The binder covers a surface of YqbR, an uncharacterized Bacillus subtilis protein, made of loops, stretches of helix and a few strand residues, where hydrophobic patches lie among charged side chains. The binder is an antibody Fv with a heavy chain (HC) and a light chain (LC). All structures and binding effects here are computed, and none is measured.

Target sequence: MRLSEAIKHLAVRAVDSESPVDILPAEVVSVSPVEIRLNENDKLIIPADLIIVPKRLRAGEEALNTGERVMIVSLKGGQSFFILDKI

Starting design: VH: QVQLVQSGAEVKKPGSSVKVSCKASGYGFIVYAIHWVRQAPGQGLEWMGEIAVYEGETDYNQRFKGRVTITADESTSTAYMELSSLRSEDTAVYYCARPGARGGRGFEIWGQGTLVTVSS VL: DIVMTQTPLSLSVTPGQPASISCRSSQSLLNSEGRTFLHWYLQKPGQSPQLLIYEVSNRFSGVPDRFSGSGSGTDFTLKISRVEAEDVGVYYCMQVFEDPDTFGQGTKLEIK

Predicted starting complex, target first:
């Protein structure tokens, strides 16, 4: 899925839920499994079971790597997260 | 416990279609893709395609383009693979599989397989 | 499509002896960030495949340490240091570097 399509999909879901969409930066701290940190000074690590990784970032040339910055969307009040893209 | 449970064996005639189900349990269904892999008798594994359940995006092996359709129903946590215009060469065991619980490290969870026999 | 070629296609091994299976890809599976997208599976008789090794050399949970993987770029090897009766089955390498995902032909391991 291209980033523009991901944003459109996300906008439709946000409108349906009537919840503000939180788009946040994060850092990839692990890739096997994928884990992210939302705040550098907050040691909160989001576990892989809550992270939706789009296909293009799971494997191949554009796969996520440790230390990369990503833009994410917080879903269902912070119960799951969708990775939009690297930044 | 994480599981993928598939529908039962089917016998089909050439030219018909088959739709195999794959019921997921024990994990957040939208978080992971579902892949389909088949294996003809005595042969190797062949990737057919996948669905990214949250995005609703499908990707197909071009070898099957036009004949395979993969869908998912979030309300029942079930993925489906439909193969149309069946031929005898489509006789195979069809597996659904999920990437790793820890973020896409190969197919860690496999369904039990569904035998589809195509014969006159 | 990336072609995955396994050698040998079958082997018979005396229990307790080592086994080695080669897998070659038609193009590099290494990305510019240093990750390599090659996995190994075992399909025991009458069972679904099971993951053994991911990303060349990492053992999946519950896989005995007699299994090891190595390789780079286009050439990969699965080794079993001491073959046991439970290791019988067909071994597959798989690439997920680009679509379509593709498997090697399989290597059937038998006990002499």
């Amino acid at each position: 899925m291209r980033l523009s399509e991901a944003i459109k999909h996300l906008a439709v879901r946000a409108v349906d839920s009537e919840s503000p969409v939180d788009i946040l930066p994060a850092e990839v701290v692990s890739v096997s499994p994928v884990e992210i940190r939302l705040n550098e000074n907050d040691k909160l690590i989001i576990p892989a079971d809550l992270i939706i990784v789009p296909k293009r970032l799971r494997a191949g040339e554009e796969a996520l790597n440790t230390g990369e910055r990503v833009m994410i969307v917080s879903l269902k009040g912070g119960q799951s997260f969708f990775i939009l893209d690297k930044i | 416990q994480v599981q993928l449970v598939q529908s039962g064996a089917e016998v089909k005639k050439p030219g018909s279609s088959v739709k195999v189900s794959c019921k997921a349990s024990g994990y957040g269904f939208i978080v992971y893709a579902i892949h389909w892999v088949r294996q003809a008798p005595g042969q190797g594994l062949e990737w057919m395609g996948e669905i990214a359940v949250y995005e609703g995006e499908t990707d197909y092996n071009q070898r099957f383009k036009g004949r395979v359709t993969i869908t998912a129903d979030e309300s029942t946590s079930t993925a489906y693979m439909e193969l149309s215009s069946l031929r005898s060469e489509d006789t195979a065991v069809y597996y659904c599989a999920r990437p790793g619980a820890r973020g896409g490290r190969g197919f860690e969870i496999w369904g039990q397989g569904t035998l589809v026999t195509v014969s006159s | 499509d990336i072609v995955m070629t396994q050698t040998p296609l079958s082997l018979s091994v005396t229990p307790g002896q080592p086994a080695s299976i080669s897998c070659r890809s038609s193009q590099s599976l290494l990305n510019s960030e240093g990750r390599t997208f090659l996995h190994w599976y075992l399909q025991k008789p009458g069972q679904s495949p099971q993951l053994l090794i991911y990303e060349v050399s990492n053992r999946f949970s519950g896989v005995p340490d007699r299994f090891s993987g190595s390789g780079s770029g286009t050439d990969f090897t699965l080794k079993i240091s001491r073959v046991e009766a439970e290791d019988v089955g067909v071994y597959y390498c798989m690439q997920v570097f680009e679509d379509p995902d593709t498997f090697g032909q399989g290597t059937k391991l038998e006990i002499k």

Numbering runs sequentially along each chain. Binder residues carry HC or LC, and all others belong to the target.

Step 1. What is the expected binding outcome of R to I at HC position 102 with D to Y at LC position 101?

Result: Probably unchanged binding, so the starting design stays. In CDR-H3, HC R102 rests on target P33, whereas isoleucine lies among V31, V34, V53, R58 and L64. In CDR-L3, the tyrosine meets K55, where aspartate has no steady partner. The mostly hydrophobic patch seems to suit isoleucine, yet the added contacts bring no clear gain.

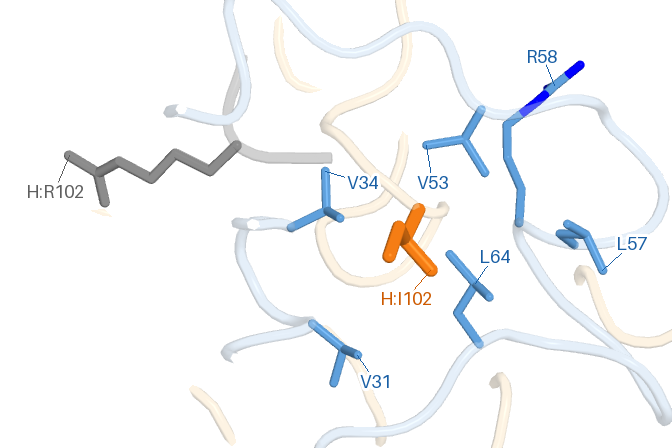
R to I at HC position 102, old binder overlaid on the new pose, with the old side chain gray, the new orange, and target V31, V34, V53, L57, R58 and L64 blue. Dashes in these pictures mark polar contacts in a single prediction; the text follows the consensus of the predictions, so the two can differ.

Step 2. Is V to Y at HC position 31 with E to V at HC position 55 an upgrade?

Result: No, a large predicted downgrade, and both are dropped. Beforehand, HC V31 in CDR-H1 sits against D49 and I52, and HC E55 in CDR-H2 against M1 and F82. The variant cannot be placed reliably on the target, so contacts cannot explain the loss.

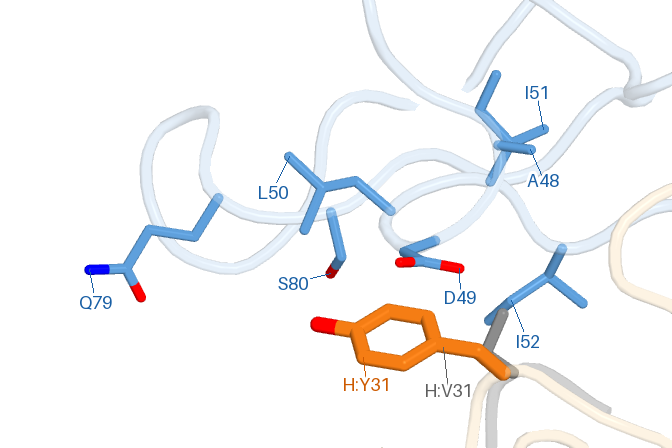
V to Y at HC position 31, near target D49, L50, I51 and I52.

Step 3. How does Y to I at HC position 54 with D to Y at LC position 99 rate as a modification?

Result: Very harmful to predicted binding, and neither is kept. HC Y54 in CDR-H2 lies against R13, I52, L75 and F82, while LC D99 in CDR-L3 forms a salt bridge with K55. Losing the packing or the charge pair could matter, but the variant's pose is too uncertain to tell.

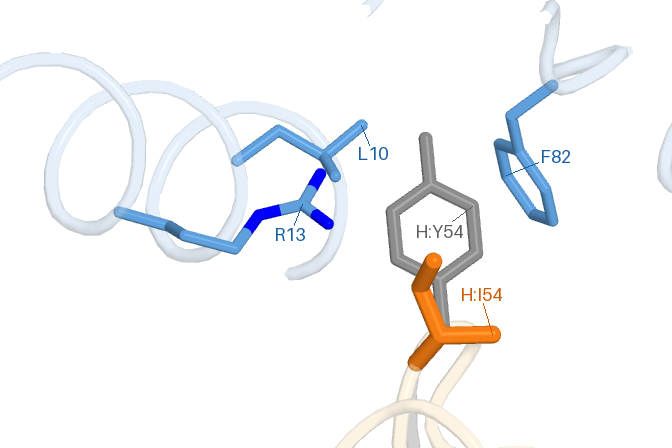
Y to I at HC position 54, old binder overlaid on the new pose, with target L10, R13 and F82.

Step 4. With G to N at HC position 28, A to G at HC position 52 and R to S at HC position 105, is binding tighter or looser?

Result: Tighter, by prediction, and this becomes the best design so far. HC N28 grazes D49 and S80, and HC position 52 remains at the fringe of R58. HC S105 gives up the arginine's contact with target S32, which HC R102 now meets, and HC V31 gains L50. The loops may settle differently, but no single substitution can be credited.

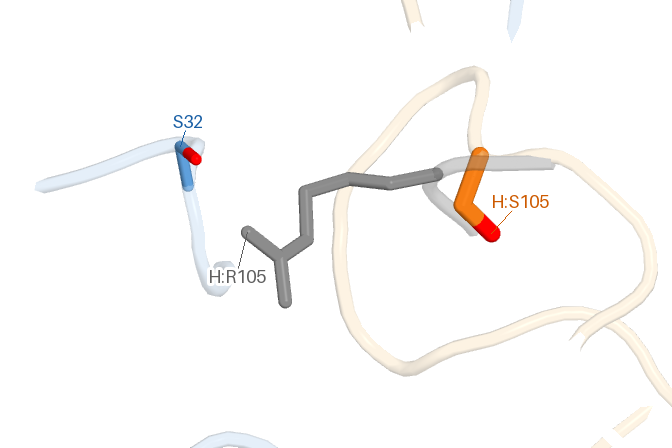
R to S at HC position 105, beside target S32.

Step 5. Up, down, or flat: binding after R to D at HC position 102, R to V at LC position 35 and V to F at LC position 96?

Result: Far down, as modelled, so all are discarded. HC D102 hydrogen-bonds to S32 and LC F96 leans on A59. In CDR-L1, however, valine cannot replace the hydrogen bond from LC R35 to the L64 backbone, and HC Y54 and HC E57 lose their bonds to R13 and M1. These losses plausibly outweigh the gains.

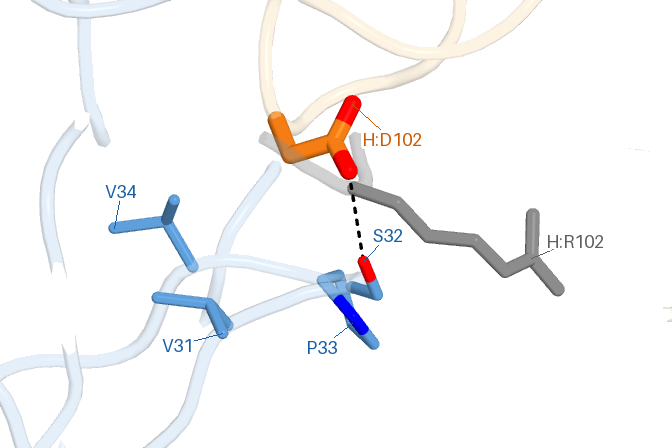
R to D at HC position 102, with target V31, S32, P33 and V34.

Step 6. What is the expected outcome of V to A at HC position 31, Y to F at HC position 54 and E to K at LC position 33?

Result: Probably unchanged binding, and none is carried forward. HC A31 only brushes the patch around D49 and I52 that valine covers, while HC F54 keeps most of the ring's contacts. LC K33 turns a like-charge approach to E68 into a salt bridge. Better charge pairing may offset poorer packing.

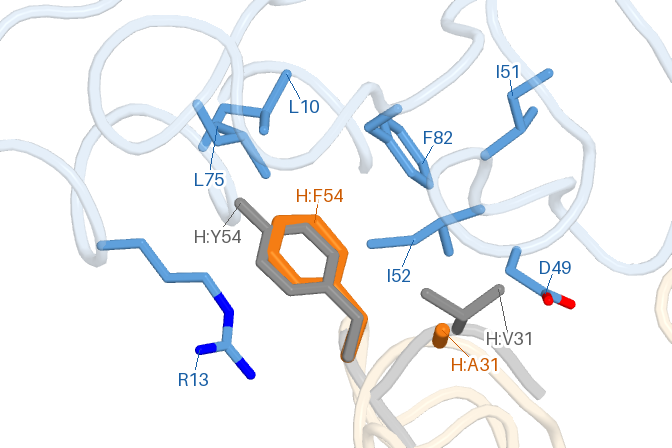
Y to F at HC position 54 and V to A at HC position 31, with target R13, D49, I52, L75 and F82.

Step 7. Is R to I at HC position 102 with D to Y at LC position 101 an upgrade on the best design so far?

Result: Yes, a predicted upgrade, and both are kept. HC I102 only skims S32, which the arginine rests against, and LC Y101 lightly touches K55. HC A101 gains P33, while HC D59 loses its salt bridge to K55. These contacts hardly explain the gain, but the same pair is neutral in step 1, so its value appears to depend on the step 4 substitutions.

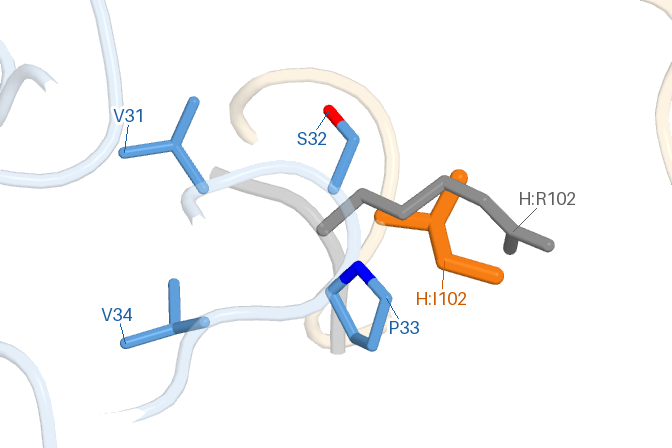
R to I at HC position 102, with target V31, S32, P33 and V34.

Step 8. How do A to E at HC position 33, I to M at HC position 102 and G to Y at HC position 104 rate together?

Result: Neutral in the prediction, so they are left behind. All replace glancing contacts: HC E33 pairs with R58, HC M102 lies on S32 and P33, and HC Y104 bonds backbone to backbone with R58. But HC E50 loses its salt bridges to K55 and R58, suggesting that the new glutamate merely takes over an existing role.

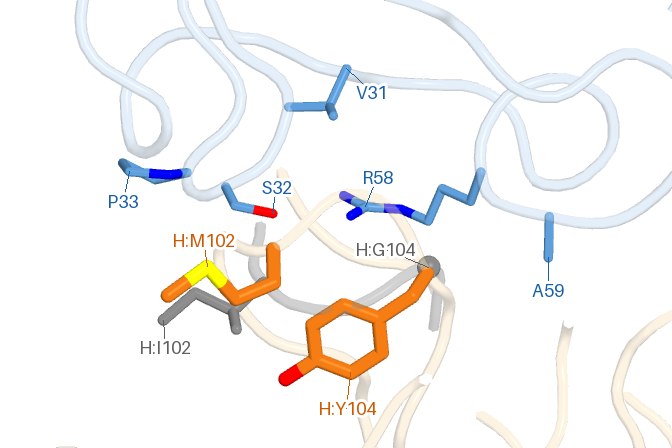
I to M at HC position 102 and G to Y at HC position 104, with target S32, P33, R58 and A59.

Step 9. With Y to F at HC position 54 and R to I at LC position 35, does the binder hold more tightly or more loosely?

Result: More loosely, by prediction, and the pair is dropped. HC F54 retains the tyrosine's partners and adds H9. LC I35 loses the arginine's packing on V31 and its bond to the L64 backbone. That makes the LC substitution the likelier cause, though this step does not isolate it.

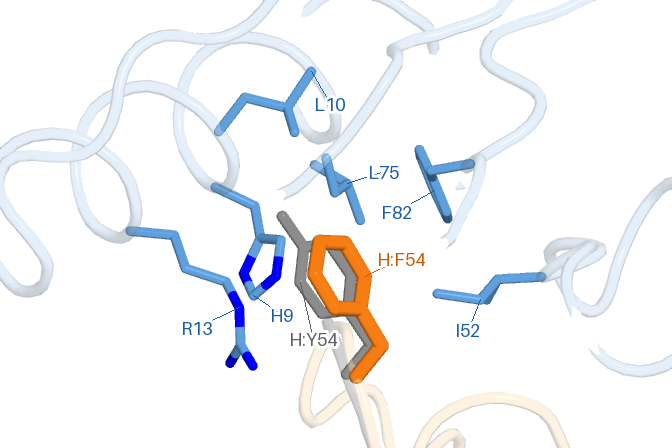
Y to F at HC position 54, among target H9, L10, R13, I52, L75 and F82.

Step 10. Up, down, or flat: binding after R to L at LC position 35?

Result: Down, as computed, so arginine stays. Leucine just grazes A63, L64 and N65, giving up V31 and the L64 hydrogen bond. New HC bonds to D49 and R13 do not make up the difference. Alongside the valine and isoleucine variants, this suggests that the site needs arginine's reach and hydrogen-bond donors.

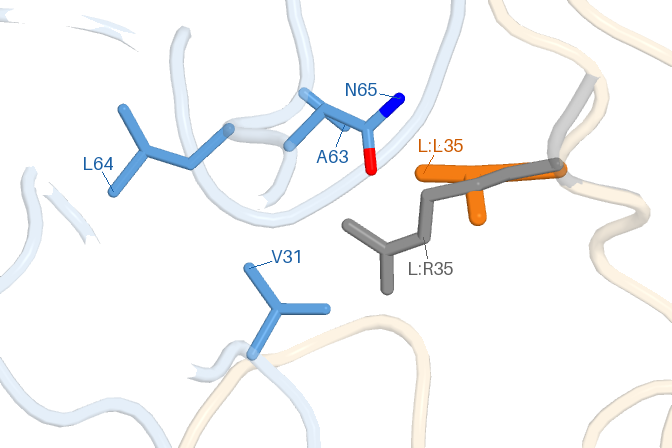
R to L at LC position 35, with target V31, A63, L64 and N65.

Step 11. What outcome is expected from Y to G at HC position 54 with E to K at LC position 33?

Result: Probably unchanged binding, and neither is adopted. Glycine loses the ring's packing on L10, R13, I52, L75 and F82 but keeps its backbone bond to R13, and HC V53 adds its own. LC K33 again pairs with E68, though it also nears the like-charged K86. Either the ring matters less than its contacts suggest, or the new interactions compensate.

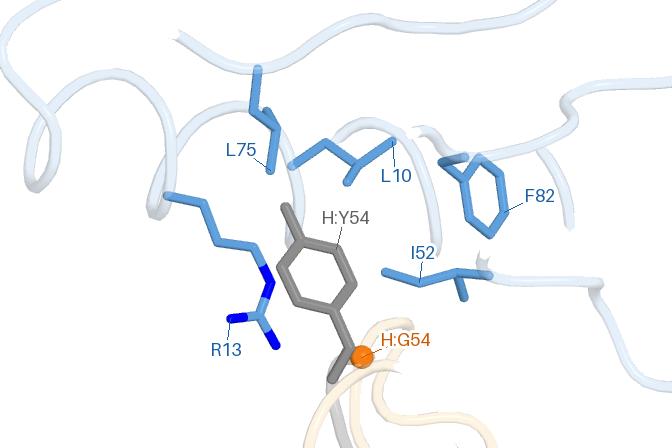
Y to G at HC position 54, with target L10, R13, I52, L75 and F82.

Step 12. Is E to Q at HC position 50 an upgrade?

Result: No, more of a predicted sidegrade, so glutamate stays. This CDR-H2 residue loses its salt bridges with K55 and R58, but glutamine still lies against K55 and hydrogen-bonds to R58. A neutral polar group of similar size appears sufficient.

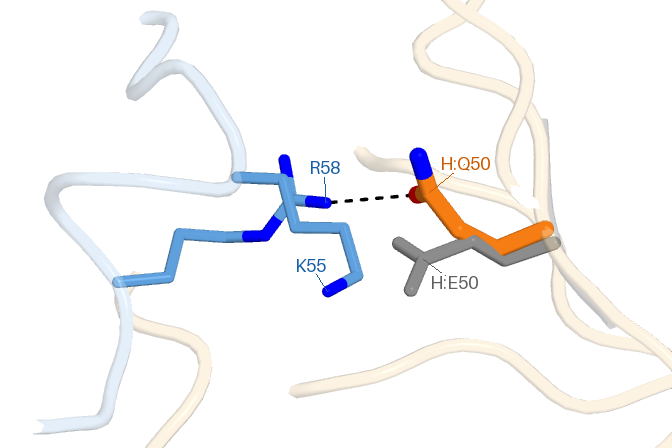
E to Q at HC position 50, facing target K55 and R58.

Step 13. How does Y to H at LC position 54 rate as a modification?

Result: Harmful to predicted binding, so tyrosine stays. Either ring at this framework position makes only faint contact with target S32, leaving the loss unexplained locally. Contacts shift elsewhere, with HC E55 losing its packing on M1 and HC E57 its bond there, so the effect may be indirect.

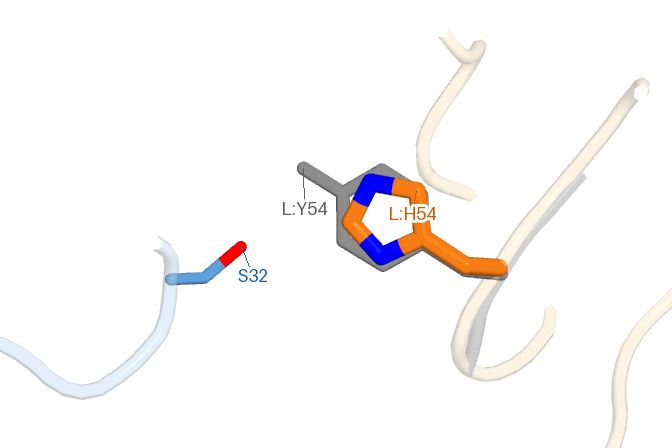
Y to H at LC position 54, near target S32.

Step 14. With G to P at HC position 106, is binding tighter or looser than in the best design so far?

Result: Tighter, by prediction, and the proline is kept. Neither residue has a lasting target contact, and HC V31 loses L50, so contacts do not explain the gain. Proline restricts a backbone that glycine leaves flexible, and it may steady CDR-H3 in its bound shape.

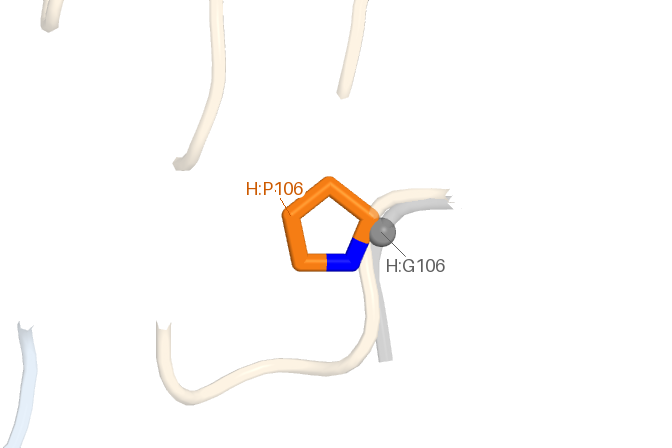
G to P at HC position 106, with no target residue near enough to draw.

Step 15. Up, down, or flat: binding after E to F at HC position 55 and A to S at HC position 101?

Result: Down, as modelled, and both are dropped. HC F55 gives up a salt bridge with R58 and gains L10 and F82, which HC Y54 loses, so the neighboring rings may compete for one patch. HC S101 keeps the backbone bond to V34 but loses alanine's contact with P33. Either substitution could be responsible.

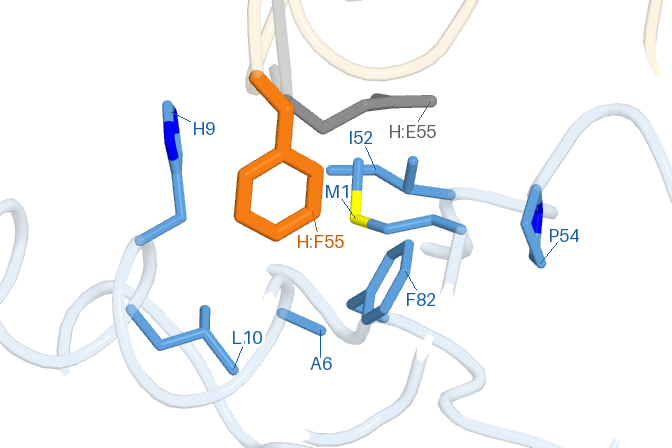
E to F at HC position 55, with target M1, H9, L10 and F82.

The best design overall is that of step 14, predicted to bind far better than the start. It carries HC N28, HC G52, HC I102, HC S105, HC P106 and LC Y101.

Final design: VH: QVQLVQSGAEVKKPGSSVKVSCKASGYNFIVYAIHWVRQAPGQGLEWMGEIGVYEGETDYNQRFKGRVTITADESTSTAYMELSSLRSEDTAVYYCARPGAIGGSPFEIWGQGTLVTVSS VL: DIVMTQTPLSLSVTPGQPASISCRSSQSLLNSEGRTFLHWYLQKPGQSPQLLIYEVSNRFSGVPDRFSGSGSGTDFTLKISRVEAEDVGVYYCMQVFEDPYTFGQGTKLEIK

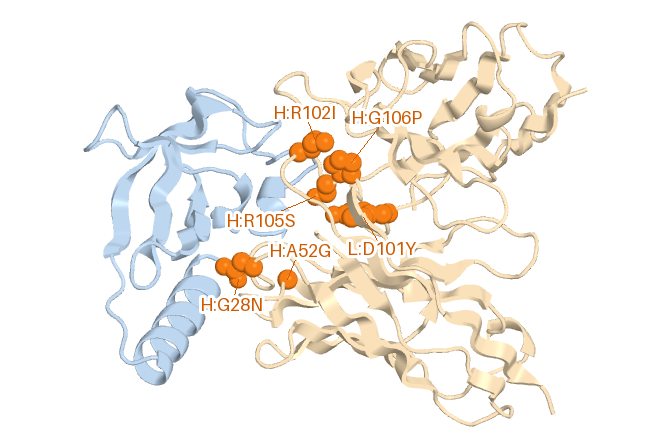
The final complex, target pale blue and binder pale orange, with side chains that differ from the start as orange spheres.

Against this target, the predictions favor a long hydrogen-bond donor, arginine, at LC position 35 to reach the L64 backbone. They also favor a CDR-H3 whose backbone bonds to V31, V34 and R58, with proline at HC position 106. HC I102 and LC Y101 help as a pair once HC N28, HC G52 and HC S105 are present.

Target K55 and R58 take acidic or polar partners at HC positions 50 and 55 and LC positions 99 and 101, with glutamine serving about as well as glutamate at HC position 50. An aromatic ring at HC position 54 covers L10, I52, L75 and F82, although glycine is tolerated alongside LC K33. The predictions argue against aliphatic residues at LC position 35, histidine at LC position 54 and, less certainly, a second ring at HC position 55 or other new contacts that only displace existing ones.